Mutating a nanobody against a RelE/ParE family toxin

The surface this nanobody covers is a mostly helical face of a type II toxin-antitoxin system RelE/ParE family toxin from Nocardioidaceae. It mixes small and hydrophobic side chains with a few polar and charged ones.

Target sequence: MSVDLTEAVDYYRSIDADLPMRFADSYAQAVQQVWAHPTAIAEYLPGWRRVLLRTFPYLLVYAVDDEQIHVVGLFHTRRNPEFIKQTVGSRGDR

Starting nanobody: EVQLVESGGGVVQPGGSLRLSCVASRITIRGLVAAWYRQTPGNQRDWLATILTPRNIIYADSVKGRFTVSRDNAKNTVYLQMNSLRPEDTALYYCRDTVNNYWGQGTLVTVSS

Predicted starting complex, target first:
Amino acid sequence: MSVDLTEAVDYYRSIDADLPMRFADSYAQAVQQVWAHPTAIAEYLPGWRRVLLRTFPYLLVYAVDDEQIHVVGLFHTRRNPEFIKQTVGSRGDR
Amino acid sequence: EVQLVESGGGVVQPGGSLRLSCVASRITIRGLVAAWYRQTPGNQRDWLATILTPRNIIYADSVKGRFTVSRDNAKNTVYLQMNSLRPEDTALYYCRDTVNNYWGQGTLVTVSS
């Protein structure tokens, strides 16, 4: 997860100095959406859900367990779907 | 209700250091995305840094390498360590709960000889 965030933020920093802050805000909005309605979005993979960041082409893959959001990954929407599935599967091996 | 209280501001000479604290009270910090901003009179608040997770912190270019953000979850506290301070760093410093959009009252930092 931390690698995913670092890569996305570094990419946007290279484009415009203001984009890292906007990306962080969009990430926070996605977390807020999940927290308001933790199970409203159908499971993408068994035990995992995903939400699109509002103004950036990134998918947040997460699980909700008790009162915690467990983020497994953050992926560009154009990333190969099989790569995403494999990555989530290997990170979410619980 | 979330309440954020900044502290640690004061007067420091150029080249000096200060550590600011932001204490969150009365809530479980689930999904907290904290940010630091500063403001000079007559200007908009300038974003400085956002802590997304304990290990994922992003900085504005103007402070990268000089400022460090950290978080102590046991104390519900976010820190801003400011090094190599310059007169242009003089401002009122705020922390923000980005998820719930709460702001602290600010703590004043003055950098002057």

Numbering is sequential along each chain, with no antibody scheme. All structures and binding effects here are predictions from modelled interfaces, and none has been measured.

At the start, the binder's CDR2 lies across target S2, L5, T6, V9, P20, A24 and Y27, while its framework meets target R13, P20 and M21. CDR1 touches target A28 and W35, and CDR3 reaches target D25, A28 and Q32. Every mutation is in the binder, and each candidate is compared with the reference, meaning the best design so far.

1. If R30S, G31D, V33G and R96K are made, binding is likely to be poorer. In the reference, binder R30 rests on target W35, V33 rests on target A28, and R96 forms a salt bridge with target D25, while G31 has no steady contact. Serine and glycine would strip away packing surface, but the candidate has no reliable pose to confirm this.

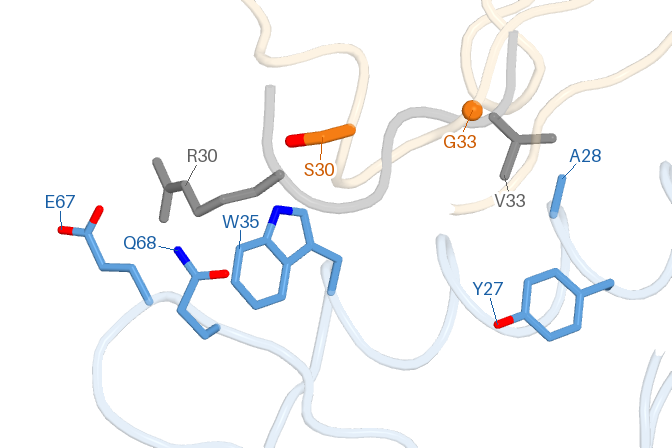
R30S and V33G overlaid on the earlier pose near target Y27, A28 and W35, with old side chains gray, new ones orange and target residues blue. Dashes in these pictures mark polar contacts in a single prediction; the description keeps to bonds found in a majority of the models.

2. Once R30Y, G31Y, L52F and R96K are introduced, the predicted interaction weakens. The first two put aromatic rings into CDR1, and phenylalanine replaces a CDR2 leucine lying against target L5, A24 and Y27. Crowding is plausible, as is lysine pairing less well with target D25, though the placement is too uncertain to tell.

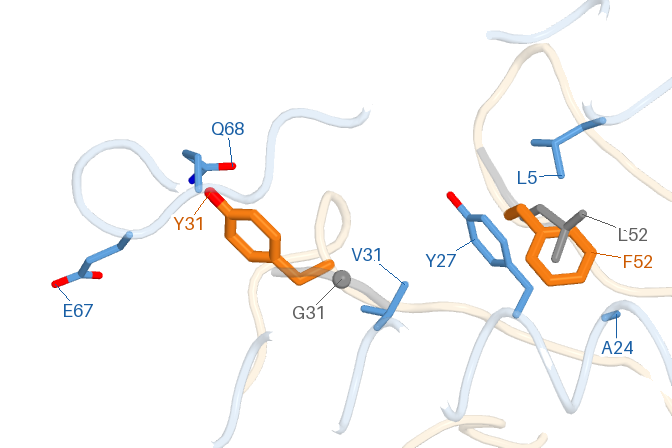
L52F and G31Y overlaid on the earlier pose, with target L5, A24, Y27 and V31.

3. R96N on its own gives a predicted loss of affinity. Asparagine is neutral and much shorter than arginine, so it cannot reproduce the CDR3 salt bridge to target D25. No dependable pose emerges, which suggests that this charge pair helps hold the binder in place.

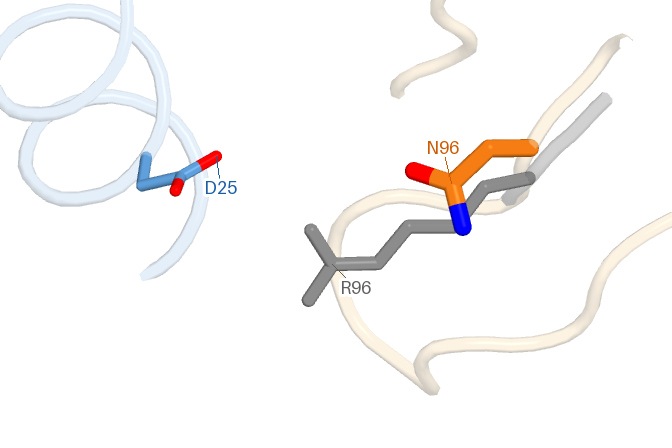
R96N beside target D25.

4. With V33Q and I58L, binding is likely to be poorer. Glutamine brings a polar amide to the nonpolar contact with target A28, and leucine moves the branch point of a CDR2 side chain fitted against target V9 and P20. Either could hurt, and the model settles on no clear arrangement.

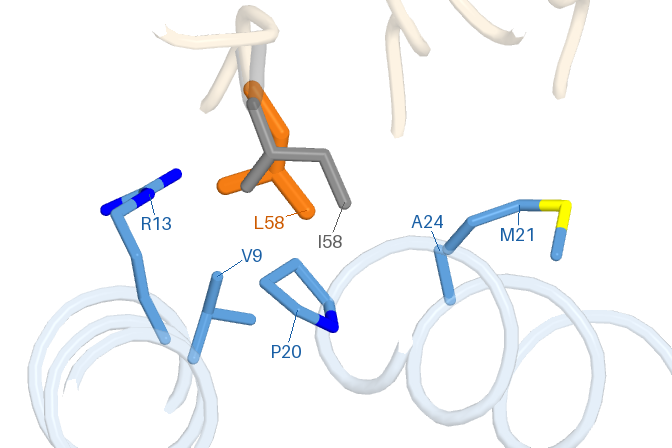
I58L among target V9, R13, P20, M21 and A24.

5. Once V33I and T53D go in, the modelled interaction strengthens. The longer I33 keeps target A28 and also reaches Y27. Binder T53 only grazed target L5 and Y27, whereas D53 hydrogen bonds to target S2, whose hydroxyl is a natural partner for a carboxylate. Binder N56 engages target T6 more closely and V99 picks up target V31, while binder W47, T50 and L52 lose packing on target P20, A24 and Y27, respectively. The credit cannot be split, and both mutations enter the reference.

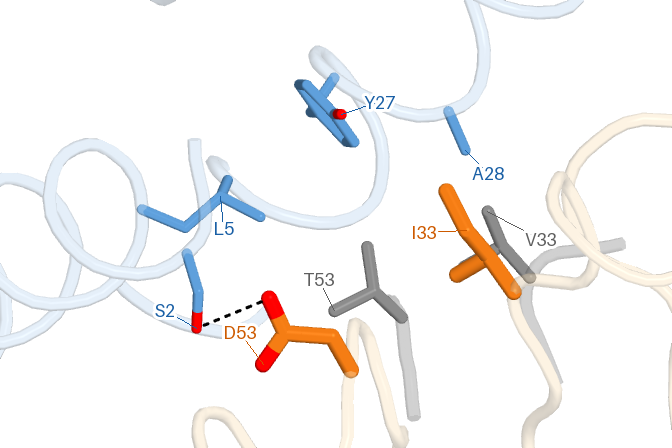
V33I and T53D with target S2, L5, Y27 and A28.

6. L52Y brings a large predicted drop in affinity. The leucine sits against target L5 and A24, and the tyrosine version cannot be placed with confidence. Together with the earlier candidate containing L52F, this suggests that the spot suits a compact aliphatic side chain better than a rigid ring.

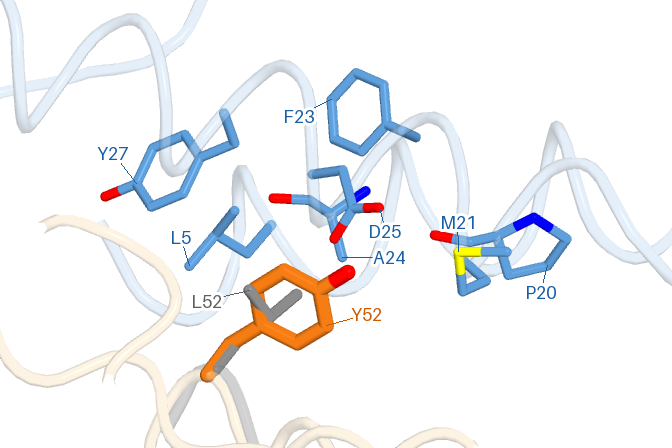
L52Y overlaid on the earlier pose, with target L5, A24, Y27 and neighbours.

7. If R55N is made, binding is likely to be better. The CDR2 arginine only brushed target S2, V3 and T6, while asparagine forms a hydrogen bond to S2. A short, neutral amide probably meets this serine more readily than a long, flexible cation does. N55 joins I33 and D53 in the reference.

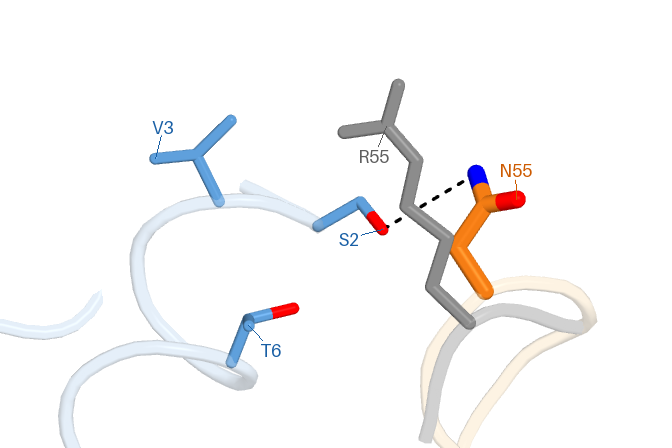
R55N near target S2, V3 and T6.

8. Once I33V and R96S are introduced, the predicted interaction weakens sharply. The binder adopts a different pose: its residue 33 leaves target Y27 and A28 for S2, and its residue 96 trades the salt bridge with target D25 for a glancing touch on W35. Losing the charge pair may free it to shift, although the shorter valine could contribute.

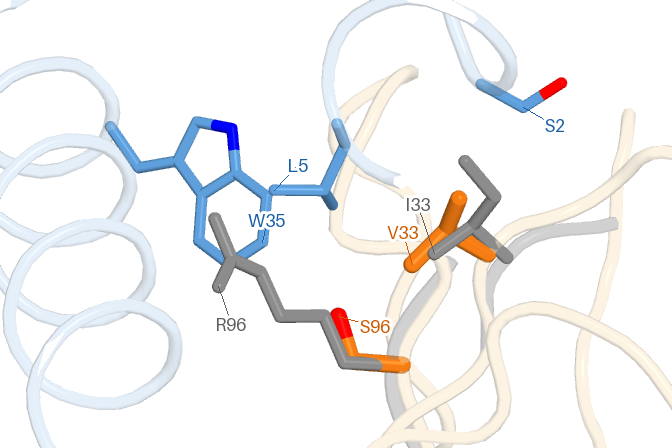
I33V and R96S with target S2, L5 and W35, the old binder overlaid on the new pose.

9. T50I with N55K gives a large predicted affinity loss. Binder T50 makes only faint contact with target A24, and isoleucine adds hydrophobic bulk there. Lysine replaces the amide bonded to target S2 with another long cation. With no trustworthy pose, the two effects cannot be separated.

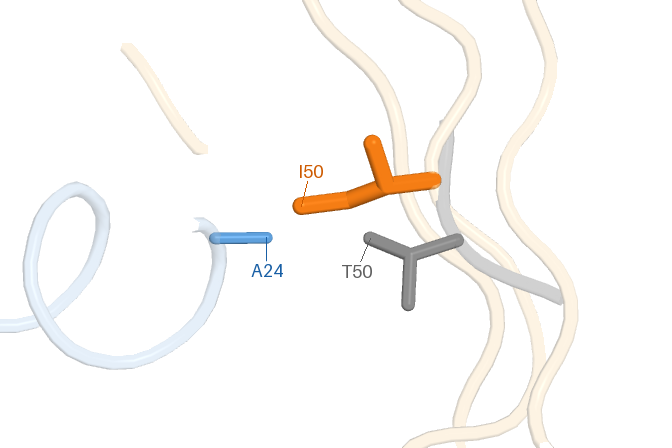
T50I beside target A24.

10. If T50V is made alone, binding is likely to be poorer. Valine is about the size of threonine but lacks its hydroxyl. It gains packing on target M21, while binder N56 stops packing on target T6. The new contact may come at the price of a small shift elsewhere in CDR2, so added hydrophobic contact is not automatically useful.

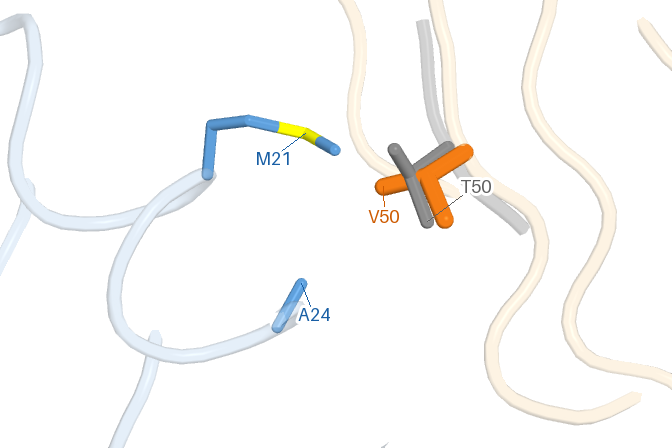
T50V with target M21 and A24.

11. Once N55K, I58R, Y59L and T98S are in place, the modelled interaction weakens greatly. Beforehand, binder N55 bonds to target S2, Y59 skims target R13, and T98 lies on target D25 and A28. I58R puts a positive charge on the nonpolar patch of target V9 and P20, close to R13. That looks unfavorable, but no reliable complex is available to check it.

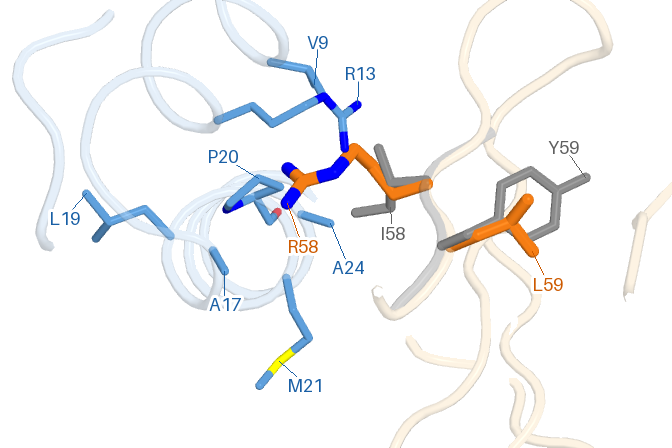
I58R and Y59L overlaid on the earlier pose, with target V9, R13, P20 and M21.

12. The combination N55D, I58T, Y59I and V99A shows a steep predicted fall in affinity. Aspartate adds a second negative charge near binder D53, and isoleucine removes the ring beside target R13. Threonine and alanine shrink the side chains covering target V9 and P20, and A28 and Q32, respectively. Lost packing is a reasonable guess, since the pose is unresolved.

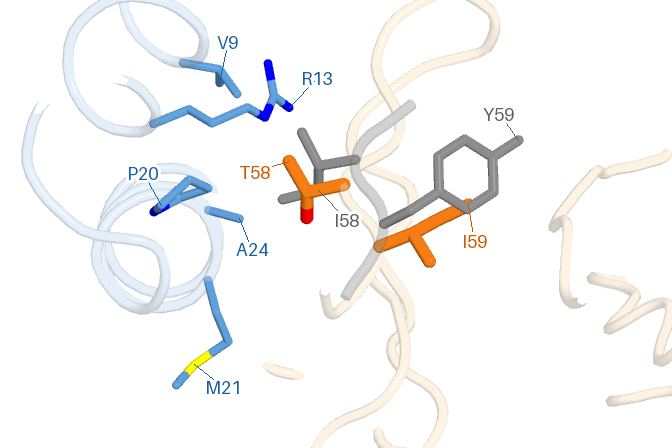
I58T and Y59I near target V9, R13, P20 and M21.

13. If L52Y, D53N, I58V and R96L are made, binding is likely to be much poorer. This candidate repeats the tyrosine that fared badly alone and removes the charge paired with target D25. Either may be enough to explain why no convincing pose appears, so little can be learned about neutralizing the partner of target S2 or trimming the one on P20.

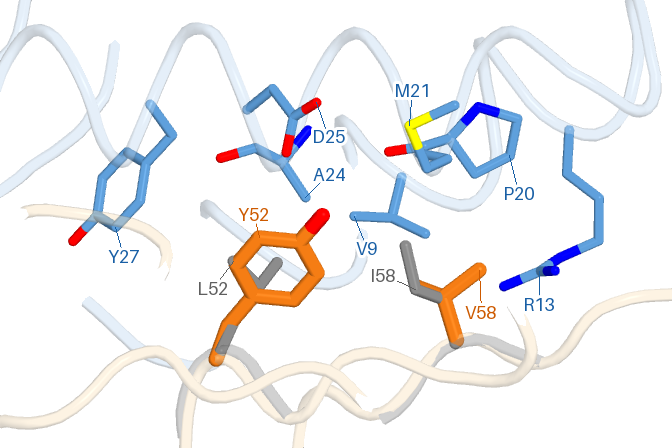
L52Y and I58V overlaid on the earlier pose, with target V9, P20, A24 and Y27.

14. Once T50I and V99A are introduced, the predicted interaction weakens considerably. Bulk is added near target A24 and taken from the CDR3 contact with target A28 and Q32. Both mutations have appeared in other low-ranking candidates, but neither has been isolated, and the uncertain pose cannot settle which matters more.

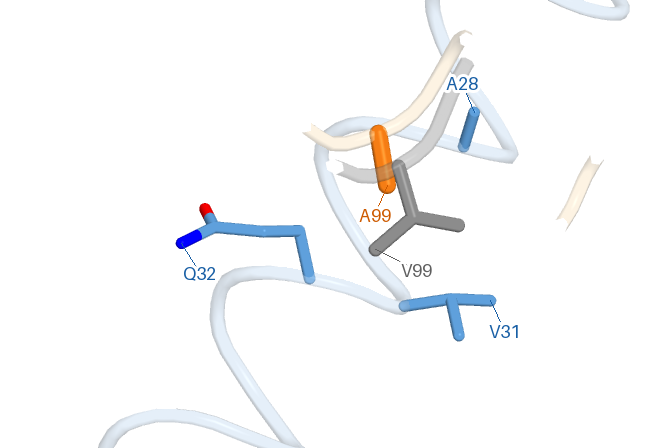
V99A with target A28, V31 and Q32.

15. T28G, L32I, I33V and N55V together give a predicted affinity loss. Binder position 28 stays off the target, and I32 just reaches target W35. V33 keeps target A28 but loses Y27. V55 cannot hydrogen bond to target S2 through its side chain, and binder N56 loses its bond to that serine too. These losses plausibly account for the result.

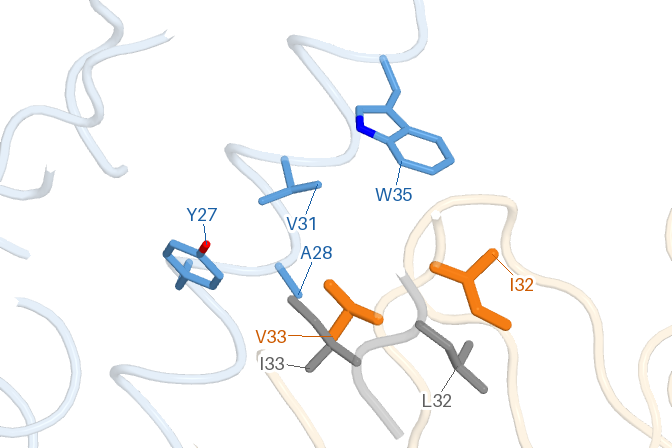
I33V and L32I with target Y27, A28, V31 and W35.

16. With N56G, Y59Q, R96A and V99T, binding is likely to be far poorer. Binder N56 hydrogen bonds to side-chain and backbone atoms of target S2 and T6 and packs on L5 and T6, and glycine has no side chain to do this. The salt bridge to target D25 also goes, the ring near target R13 is replaced, and the contact with target A28 and Q32 becomes more polar. No firm pose remains to apportion the damage.

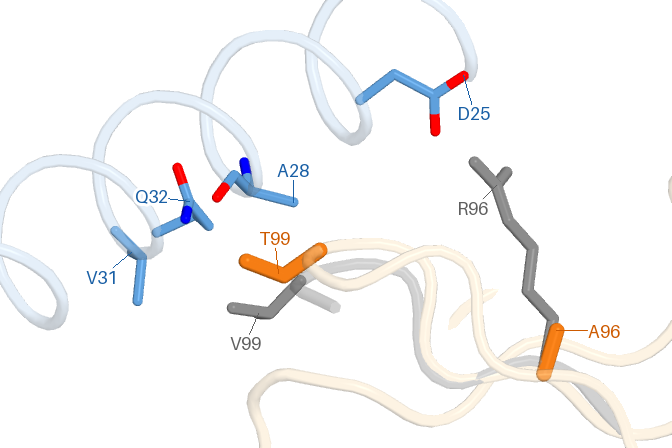
V99T and R96A overlaid on the earlier pose, with target D25, A28, V31 and Q32.

17. Once T28G, G31I, L32I and T98S are introduced, the modelled interaction strengthens. Binder I32 now packs on target W35, whose broad ring suits an aliphatic partner, while G28 and I31 make no steady contact. S98 sits more lightly on target D25 and A28 than threonine did, and binder I58 exchanges target V9 for M21. The W35 contact may help, but T28G and L32I were also in candidate 15, so context matters. All four mutations pass into the reference.

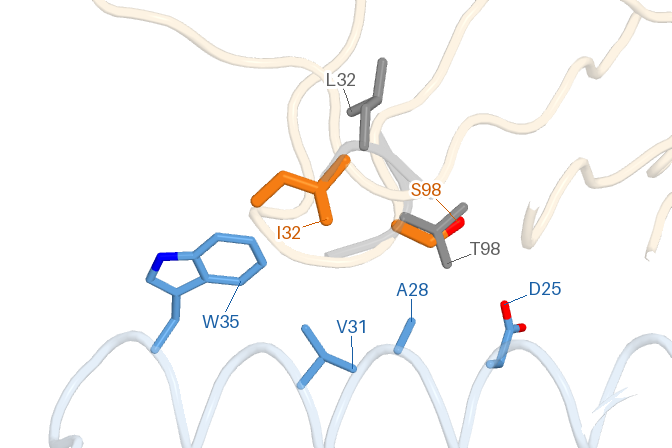
T98S and L32I with target D25, A28, V31 and W35.

18. I33V, I58T, S98M and V99L produce a large predicted loss of affinity. The first two shrink side chains covering target Y27 and A28, and P20 and M21. The others enlarge CDR3 beside target D25, A28, V31 and Q32. Gaps in one place and crowding in another could explain this, though the model finds no secure pose.

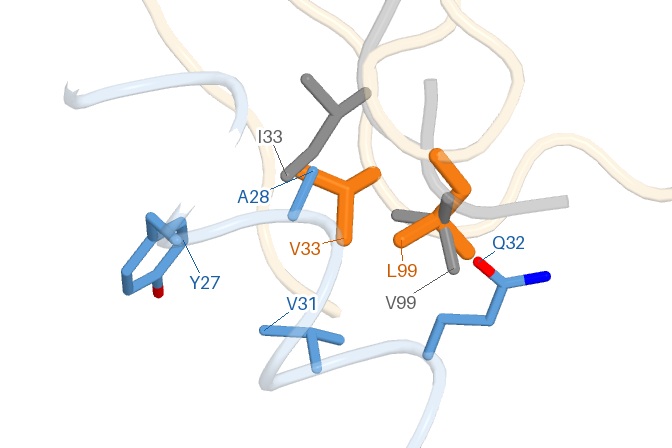
V99L and I33V with target Y27, A28, V31 and Q32.

The best design overall is candidate 17, carrying T28G, G31I, L32I, V33I, T53D, R55N and T98S. It is predicted to bind far better than the starting nanobody, with moderate confidence in its interface.

Final sequence: EVQLVESGGGVVQPGGSLRLSCVASRIGIRIIIAAWYRQTPGNQRDWLATILDPNNIIYADSVKGRFTVSRDNAKNTVYLQMNSLRPEDTALYYCRDSVNNYWGQGTLVTVSS

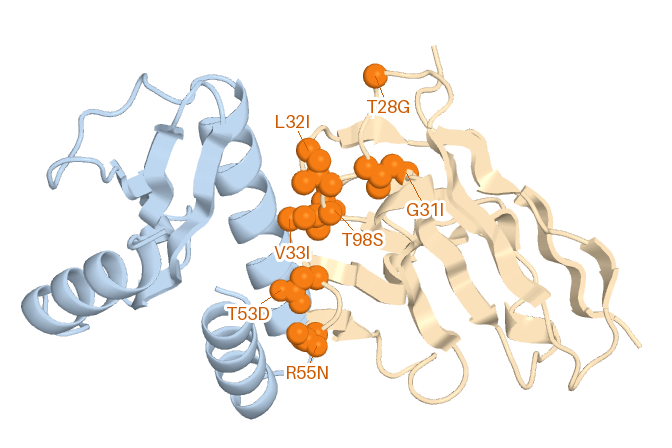
The final complex, with the target pale blue, the binder pale orange and side chains that differ from the start shown as orange spheres.

The predictions favor short polar side chains around target S2 and T6, supplied by binder D53, N55 and N56. They also favor arginine at binder position 96, opposite target D25. Every candidate replacing it ranks lower, though only R96N tests that alone.

Between and beyond these polar contacts, the models prefer medium-sized aliphatic residues: binder L52 on target L5 and A24, I58 on P20 and M21, I33 on Y27 and A28, V99 on A28, V31 and Q32, and I32 on W35. Binder W47 also covers target M21. Binder K64 remains near the like charge of target R13, a possible repulsion that no candidate tests.

In the binder, the predictions argue against an aromatic ring at 52, a hydrophobic replacement for T50 and a long cation at 55. Shrinking I33, I58 or V99, or making them polar, also looks unfavorable, although that evidence comes only from combined mutations.